A loop glutamate stands out on this target, a bacterial ubiquitin-like domain-containing protein: the starting nanobody reaches it with neighbouring arginines and a valine. Around it lie more acidic residues and strands bearing hydrophobic side chains.

Target sequence: MENKQDYDDEFIVNLTIDGSPYEEVEVKVTDPQKTIRDQIASIVAVFELPKLDNGGNPIQYLLGQFMDDGEDKILEFEDVDGREQALIDYNIQPGDHLHLISVPIAG

Starting nanobody: QVQLVESGGGLVQPGGSLRLSCAASRSVLDFVYMGWYRQAPGKERESVASHFRRQPPIYADSVKGRFTISRDNAKNTVYLQMNSLKPEDTAVYYCTTILKEEAVQSWGQGTQVTVSS

Co-folded model of the target and the binder:
């Protein structure tokens, strides 16, 4: 049984987008129980991020968290049992620093 | 931060095989993503094999059925087995990974593969 009462319905995180010339942007998270996969899809749509790189490779986006100790963390789509994960499963807090990573893949 | 070192490239005749190795400075059990890219002279870098953990590998159409990505957990090494090589496979091959503990893609320095008679 997961405890989620530390989350408001909405909160702000800082997002760095891979390949952007800057800069953290403040992003309002409106549903922290939404899956990581769906959070990424929303970010890609809102920021109109590319679906192909310059070489025509499909892009898979991943979400990571920057940690103060330098051991950044990937917010994986699923746990070891195949259960979809959400921001609350990684205990994402207001003011946390997230990184959207673009990974060109085979296709 | 992970260090990646590729080896196993070289000159091979068409139809031949090579196995590329990518030695990692961190445990390969911690890779959420491992991949192989290649870049031929004058071309953009292209992904040839991609493996997100707990999911099946994905291959470029041009190498499907001929190339296989794998790993050896005991040796902390990622492999690309390349069979039935063609001149079109000539390129510098790069290993890449994302650790569960890093929010950035890490790259090796590359190893040259040349397929020529």
């Amino acid at each position: 049984m997961e405890n989620k009462q530390d989350y408001d319905d909405e909160f702000i995180v800082n997002l760095t987008i891979d390949g952007s010339p800057y800069e953290e942007v403040e992003v309002k998270v409106t549903d922290p129980q939404k899956t990581i996969r769906d959070q990424i899809a929303s970010i890609v749509a809102v920021f109109e991020l590319p679906k192909l790189d310059n070489g025509g490779n499909p892009i898979q986006y991943l979400l990571g968290q920057f940690m103060d100790d330098g051991e950044d963390k990937i917010l994986e789509f699923e746990d070891v049992d195949g259960r979809e994960q959400a921001l609350i499963d990684y205990n994402i807090q207001p003011g946390d620093h997230l990184h959207l990573i673009s990974v060109p893949i085979a296709g | 931060q992970v260090q990646l070192v590729e080896s196993g490239g070289g000159l091979v005749q068409p139809g031949g095989s090579l196995r590329l190795s990518c030695a990692a400075s961190r445990s390969v059990l911690d890779f959420v993503y491992m991949g192989w890219y290649r870049q031929a002279p004058g071309k953009e870098r292209e992904s040839v094999a991609s493996h997100f953990r707990r999911q099946p590998p994905i291959y470029a159409d041009s190498v499907k059925g001929r190339f296989t990505i794998s790993r050896d957990n005991a040796k902390n090494t990622v492999y690309l087995q390349m069979n039935s090589l063609k001149p079109e496979d000539t390129a510098v091959y790069y290993c890449t990974t994302i650790l569960k503990e890093e929010a950035v893609q890490s790259w090796g320095q590359g190893t040259q593969v040349t397929v020529s008679s």

Numbering runs sequentially along each chain, without an antibody scheme, and that glutamate is the target's E76. All structures here are modelled, and all effects on binding are estimates that no experiment has tested. Every change is made in the binder, and each variant is compared with the parent, the best design so far.

## Variant 1: positions 58 and 104

Q: Good or bad for binding: I58E with V104R?

A: Good, the prediction says. In CDR2, I58 rests against target A106, whereas E58 lies against target I105. In CDR3, V104 has no steady partner, but R104 packs on target F66 and forms a salt bridge with target D72. A positive charge plausibly suits this acidic patch, though neither change is tested alone. Both enter the parent.

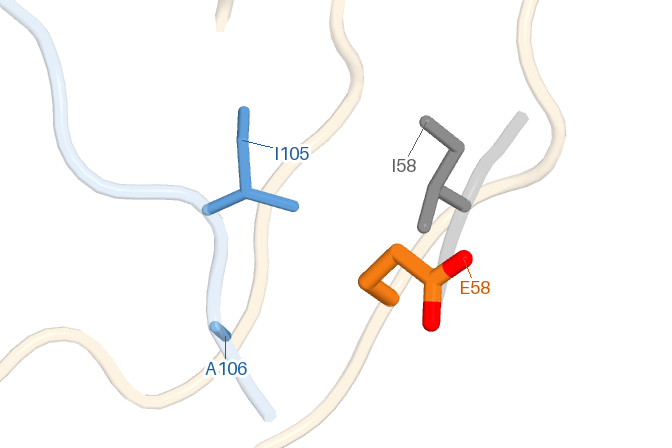
I58E beside target I105 and A106, with the old side chain gray, the new one orange and target residues blue. Each close-up shows one of several predicted models, with close polar atoms joined by dashes; the discussion ignores those that don't recur across predictions.

## Variant 2: position 54

Q: Briefly: R54G and binding?

A: It is predicted to impair it severely. In the parent, R54 of CDR2 makes a salt bridge with target E78. Glycine removes that charge and loosens the backbone, either of which may explain why the variant cannot be placed reliably on the target.

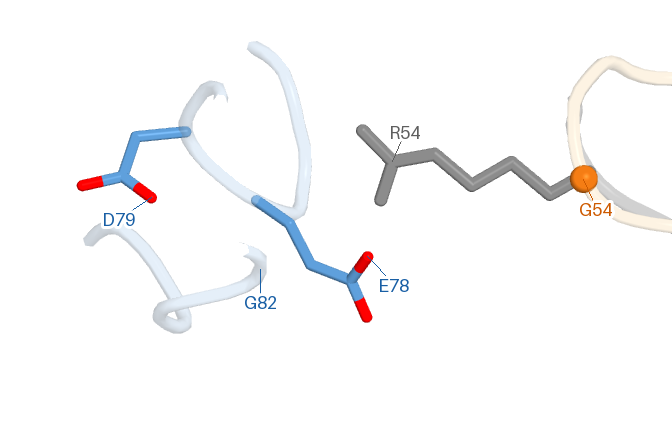
R54G laid onto the parent's pose, near target E78, D79 and G82.

## Variant 3: positions 32 and 103

Q: Does V32I with A103L strengthen binding?

A: No, predicted binding gets much weaker. V32 in CDR1 nestles against target L62 and I74, while A103 in CDR3 touches target K73 and hydrogen-bonds through its backbone to target H99. The variant finds no dependable pose. Extra bulk may crowd either site, but we cannot tell which.

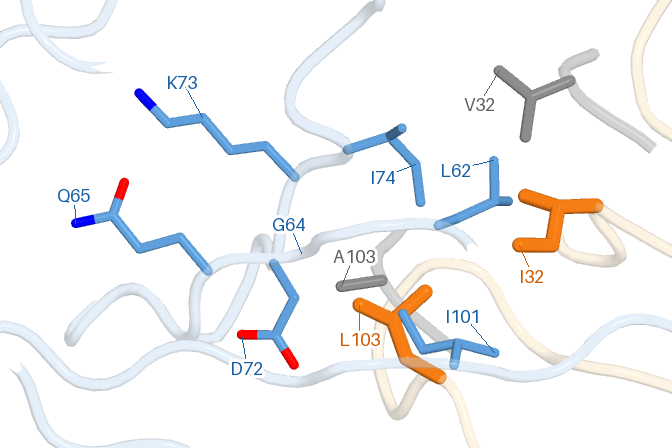
A103L and V32I among target L62, D72, K73 and I74.

## Variant 4: position 32

Q: Is V32A harmful or helpful?

A: Very harmful, by the prediction. Alanine trims the side chain that meets target L62 and I74, and the binder's placement becomes uncertain. Valine's branches probably fill space that a lone methyl group cannot.

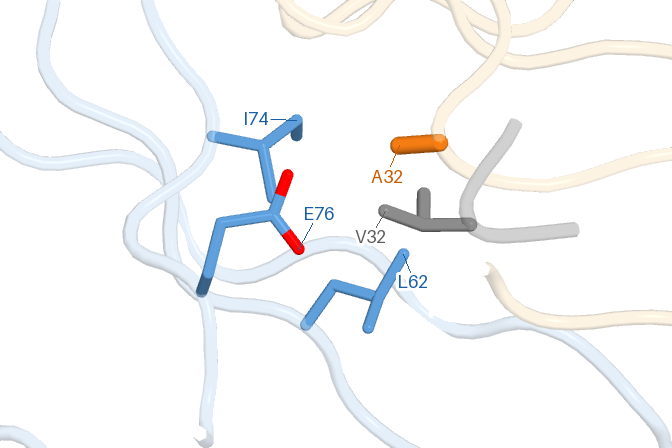
V32A near target L62, I74 and E76.

## Variant 5: position 54

Q: Is R54L good or bad for binding?

A: Bad, as modelled. Leucine supplies bulk but cannot keep arginine's salt bridge with target E78, and no convincing pose emerges. A branched hydrocarbon seems a poor match for this acidic loop.

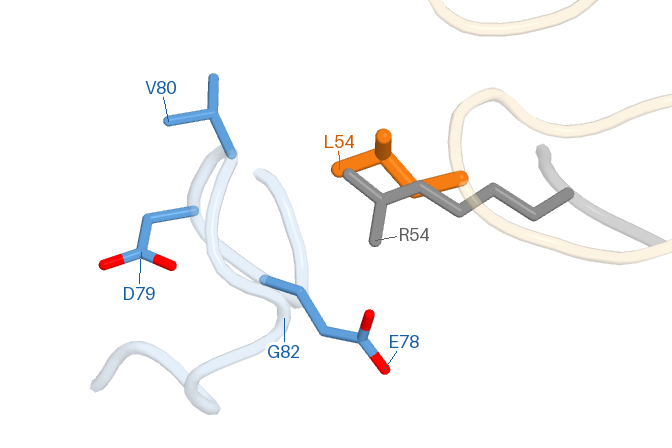
R54L beside target E78, D79 and V80.

## Variant 6: position 103

Q: In brief, what does A103D do to binding?

A: It sharply impairs computed binding, and the pose is left in doubt. The parent's alanine sits against target K73, with its backbone bonded to target H99. Aspartate adds size and negative charge near target D72, so crowding or repulsion could be responsible.

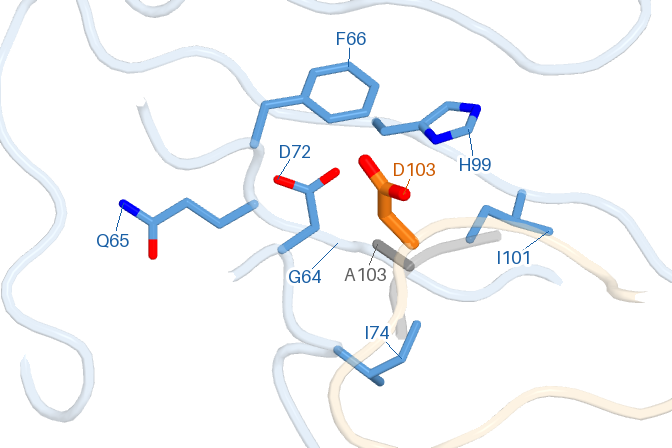
A103D laid onto the parent's pose, near target D72, I74 and H99.

## Variant 7: positions 50 and 100

Q: Do S50N and K100I strengthen the binder's hold?

A: No, the expected hold gets weaker. S50 in CDR2 hydrogen-bonds to the backbone of target A106. K100 in CDR3 pairs backbone to backbone with target I74 and leans on target E76. Asparagine needs more room and isoleucine gives up a positive charge, but with no trustworthy pose, the blame stays unassigned.

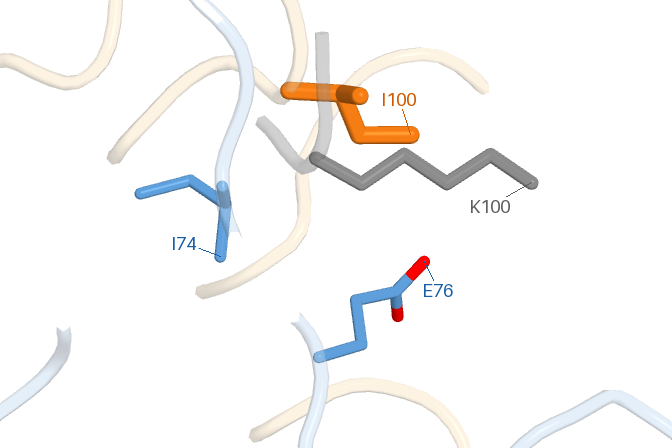
K100I next to target I74 and E76.

## Variant 8: position 33

Q: Is Y33F harmful or helpful?

A: Helpful, according to the model. Y33 in CDR1 packs on target V103 and hydrogen-bonds to the backbone of target P104. Phenylalanine keeps the packing and loses the bond, suggesting that the ring matters more than the hydroxyl. Elsewhere, binder R54 gains contact with target D79 and V80, while binder R104 leaves target F66. Y33F is carried forward.

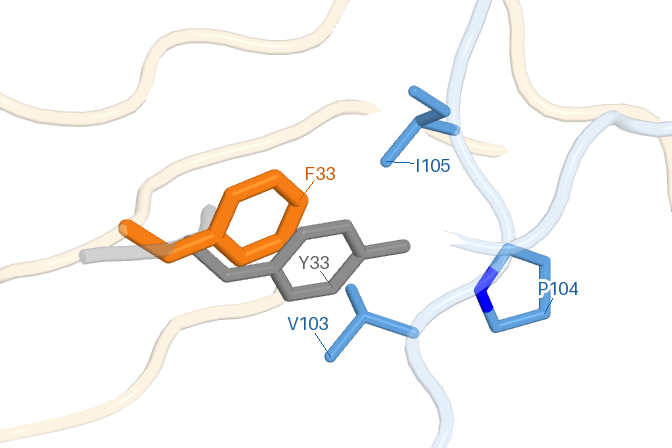
Y33F by target V103, P104 and I105.

## Variant 9: positions 54 and 102

Q: Good or bad for binding: R54M with E102Y?

A: Neither, in the prediction. R54 now bridges to target E76 and packs on target D79 and V80, whereas methionine only grazes V80. In CDR3, Y102 keeps the backbone bond that E102 makes with target D72. Tyrosine might offset a loss, or methionine might be tolerated; the contacts do not decide it. The parent stays.

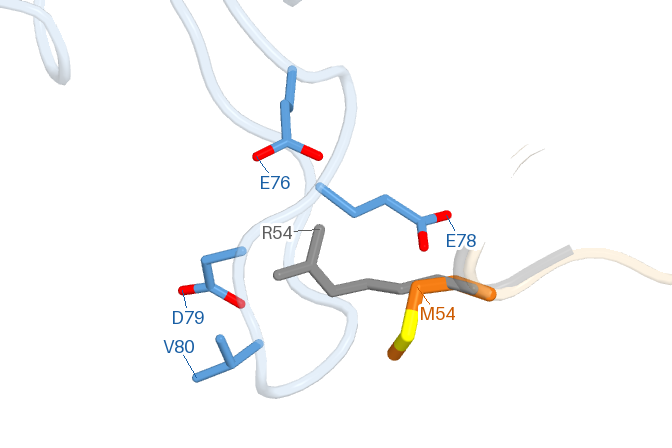
R54M facing target E76, E78, D79 and V80.

## Variant 10: positions 100 and 104

Q: Briefly: K100R with R104F, and binding?

A: The pair is predicted to impair it greatly. In this parent, K100 bonds to the backbone of target I74, and R104 just brushes target I101. The variant has no reliable pose. Arginine keeps the charge at 100 and phenylalanine removes it at 104, but their effects cannot be separated.

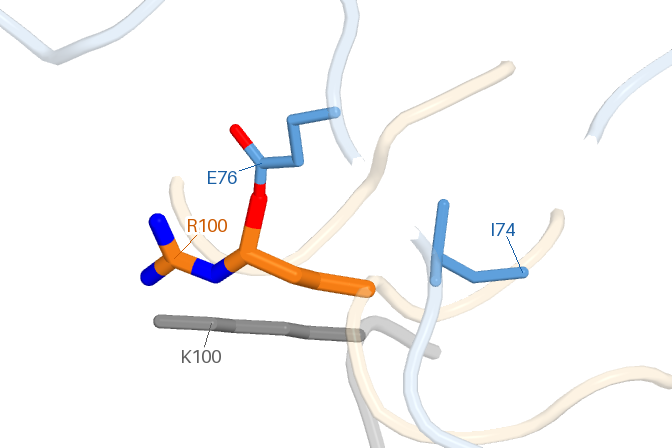
K100R alongside target I74 and E76.

## Variant 11: position 101

Q: Does E101Y strengthen binding?

A: No, modelled binding weakens. E101 in CDR3 sits near the like charge of target E71, so replacing it looks attractive. Yet tyrosine only skims target E71, D72 and K73. The contacts do not explain the decline.

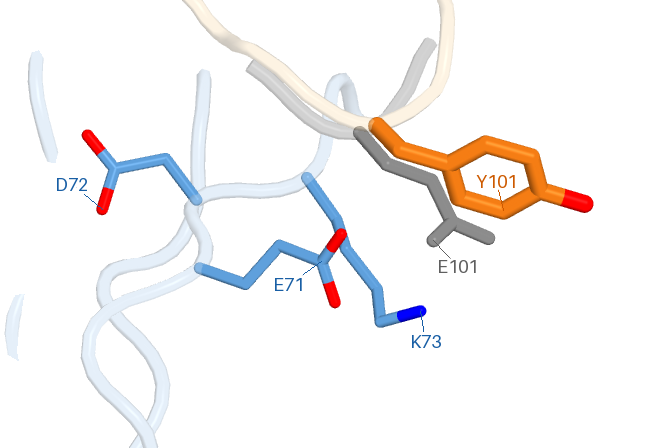
E101Y near target E71, D72 and K73.

## Variant 12: position 101

Q: Is E101P harmful or helpful?

A: Markedly harmful, the model suggests. Proline also removes the charge near target E71 and makes little contact. Farther off, binder V32 loses target E76, and framework residues E44 and R45 lose target N54 and N57. Proline may distort CDR3 between binder residues 100 and 102, whose backbones bond to the target.

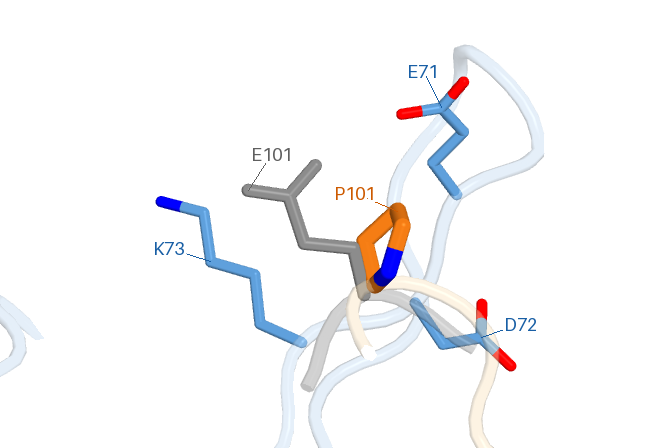
E101P opposite target E71, D72 and K73.

## Variant 13: positions 54 and 104

Q: Are R54G and R104V together good or bad for binding?

A: Bad, by the computed estimate. Glycine gives up the salt bridge to target E76 and the packing on target D79 and V80. Valine at 104, like arginine, scarcely reaches target I101, and binder A103 slips off target I74. Variant 2 makes glycine the likelier culprit, although its parent differs.

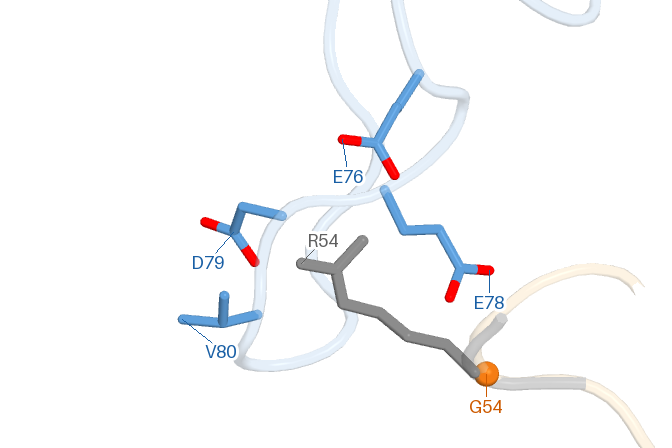
R54G across from target E76, E78, D79 and V80.

## Variant 14: positions 101 and 104

Q: In short, how do E101S and R104G affect binding?

A: They impair predicted binding heavily. Serine removes the like charge near target E71, and glycine removes a side chain that hardly meets target I101, yet the pose becomes unreliable. Such sparse contacts explain little; perhaps CDR3 becomes too flexible.

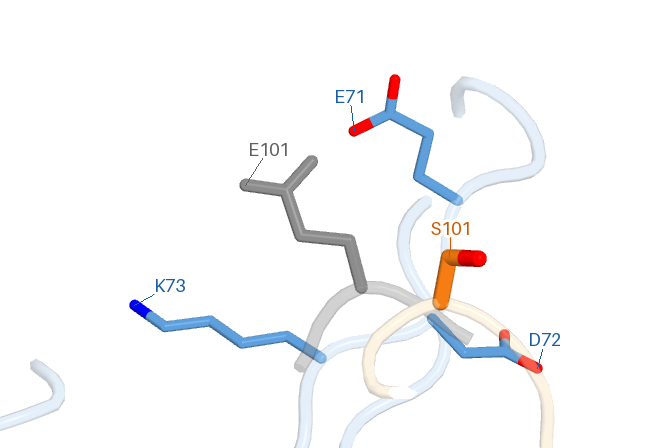
E101S close to target E71, D72 and K73.

## Variant 15: position 53

Q: Does R53Q strengthen binding?

A: Yes, it strengthens modelled binding. R53 in CDR2 forms a salt bridge with target E76. Glutamine instead packs on target L62 and F77 and hydrogen-bonds to the F77 backbone. Binder F52 trades target I105 for F77 and V103, while binder R54 keeps its bridge to E76 and adds a bond to the target's D79 backbone. A shorter, neutral side chain seems to let the loop settle more snugly. R53Q joins the parent.

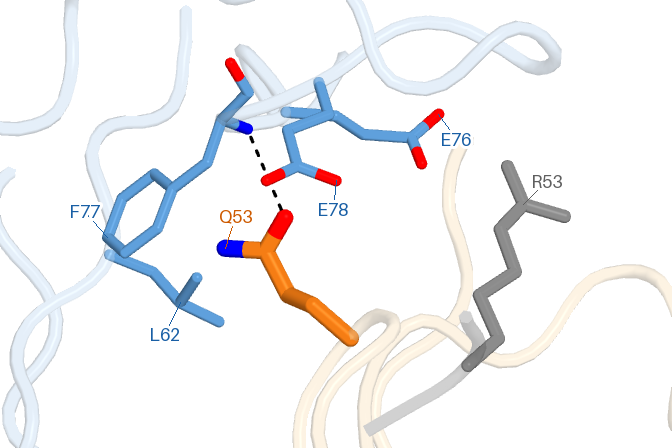
R53Q among target L62, E76, F77 and E78.

## Variant 16: positions 53 and 54

Q: Is Q53R with R54G harmful or helpful?

A: Harmful, as predicted. R53 regains the salt bridge to target E76 but surrenders glutamine's contacts with target L62 and F77. G54 holds none of arginine's contacts with target E76, E78, D79 and V80. Apparently a bridge from 53 cannot replace what the two positions provide together.

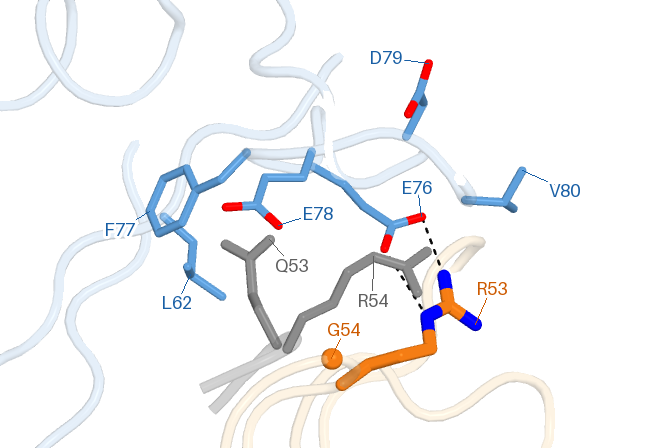
Q53R and R54G near target L62, E76, F77 and D79.

## Variant 17: position 101

Q: Good or bad for binding: E101Y in the present parent?

A: Very bad, the calculation says. Tyrosine again exchanges the like charge near target E71 for glancing contact, here with E71 and D72. Binder Q53 and I98 both lose target L62, and binder F52 loses target V103. Although binder F33 gains target I105, the change seems to unsettle the hydrophobic packing overall.

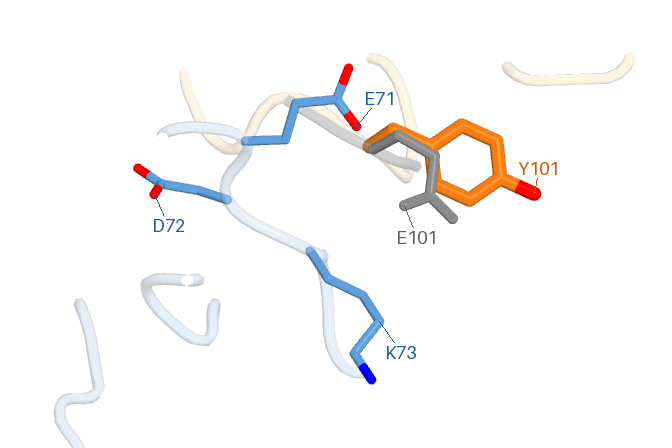
E101Y beside target E71, D72 and K73.

## Variant 18: position 59

Q: Briefly: Y59H and binding?

A: Essentially no predicted effect. Tyrosine and histidine at this CDR2 position both barely reach target A106 and G107, so there is probably little to gain or lose. The parent is unchanged.

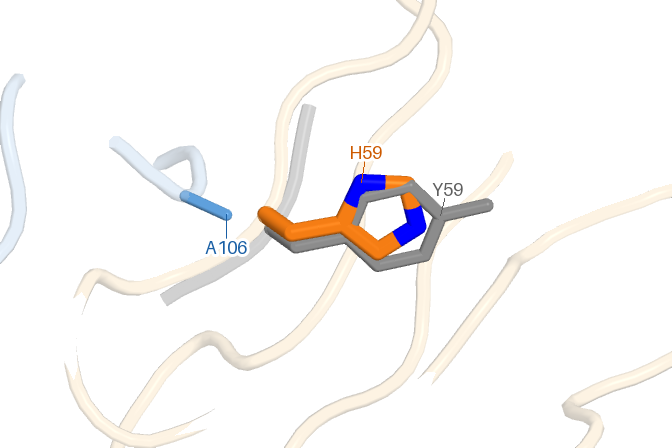
Y59H near target A106.

## What the target favors

The best design is variant 15, carrying Y33F, R53Q, I58E and V104R. It is predicted to bind far better than the start, with moderate confidence in the modelled interface.

Final nanobody: QVQLVESGGGLVQPGGSLRLSCAASRSVLDFVFMGWYRQAPGKERESVASHFQRQPPEYADSVKGRFTISRDNAKNTVYLQMNSLKPEDTAVYYCTTILKEEARQSWGQGTQVTVSS

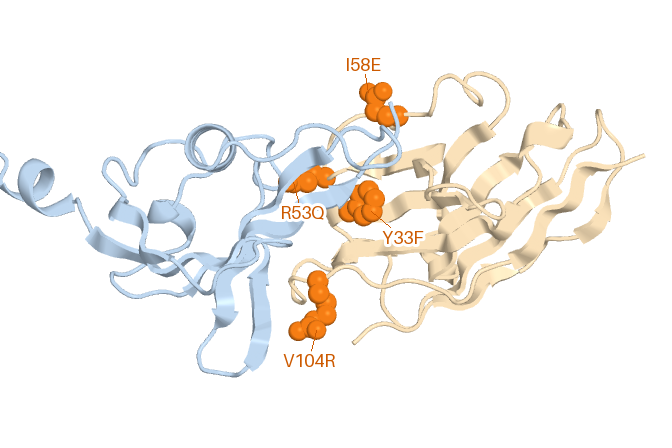
The final complex, with the target pale blue, the binder pale orange and side chains that differ from the start as orange spheres.

The predictions favor hydrophobic cover for target L62, I74, F77 and V103, supplied by binder V32, F33, F52 and I98. Valine does better than alanine at 32, and phenylalanine better than tyrosine at 33. In CDR2, they favor neutral glutamine at 53, bonded to the target's F77 backbone, and arginine at 54, facing the acidic loop around target E76. E58 and R104 are supported only as a pair.

The modelled interface also rests on the target's backbone. Binder Y37, S47 and S50 bond to it at P104 and A106, while binder K100 and E102 pair with it at I74 and D72.

The predictions argue against glycine or leucine at binder position 54, aspartate at 103, and tyrosine or proline at 101. They favor keeping binder A103 small and leaving binder E101 in place, despite the like charge beside it.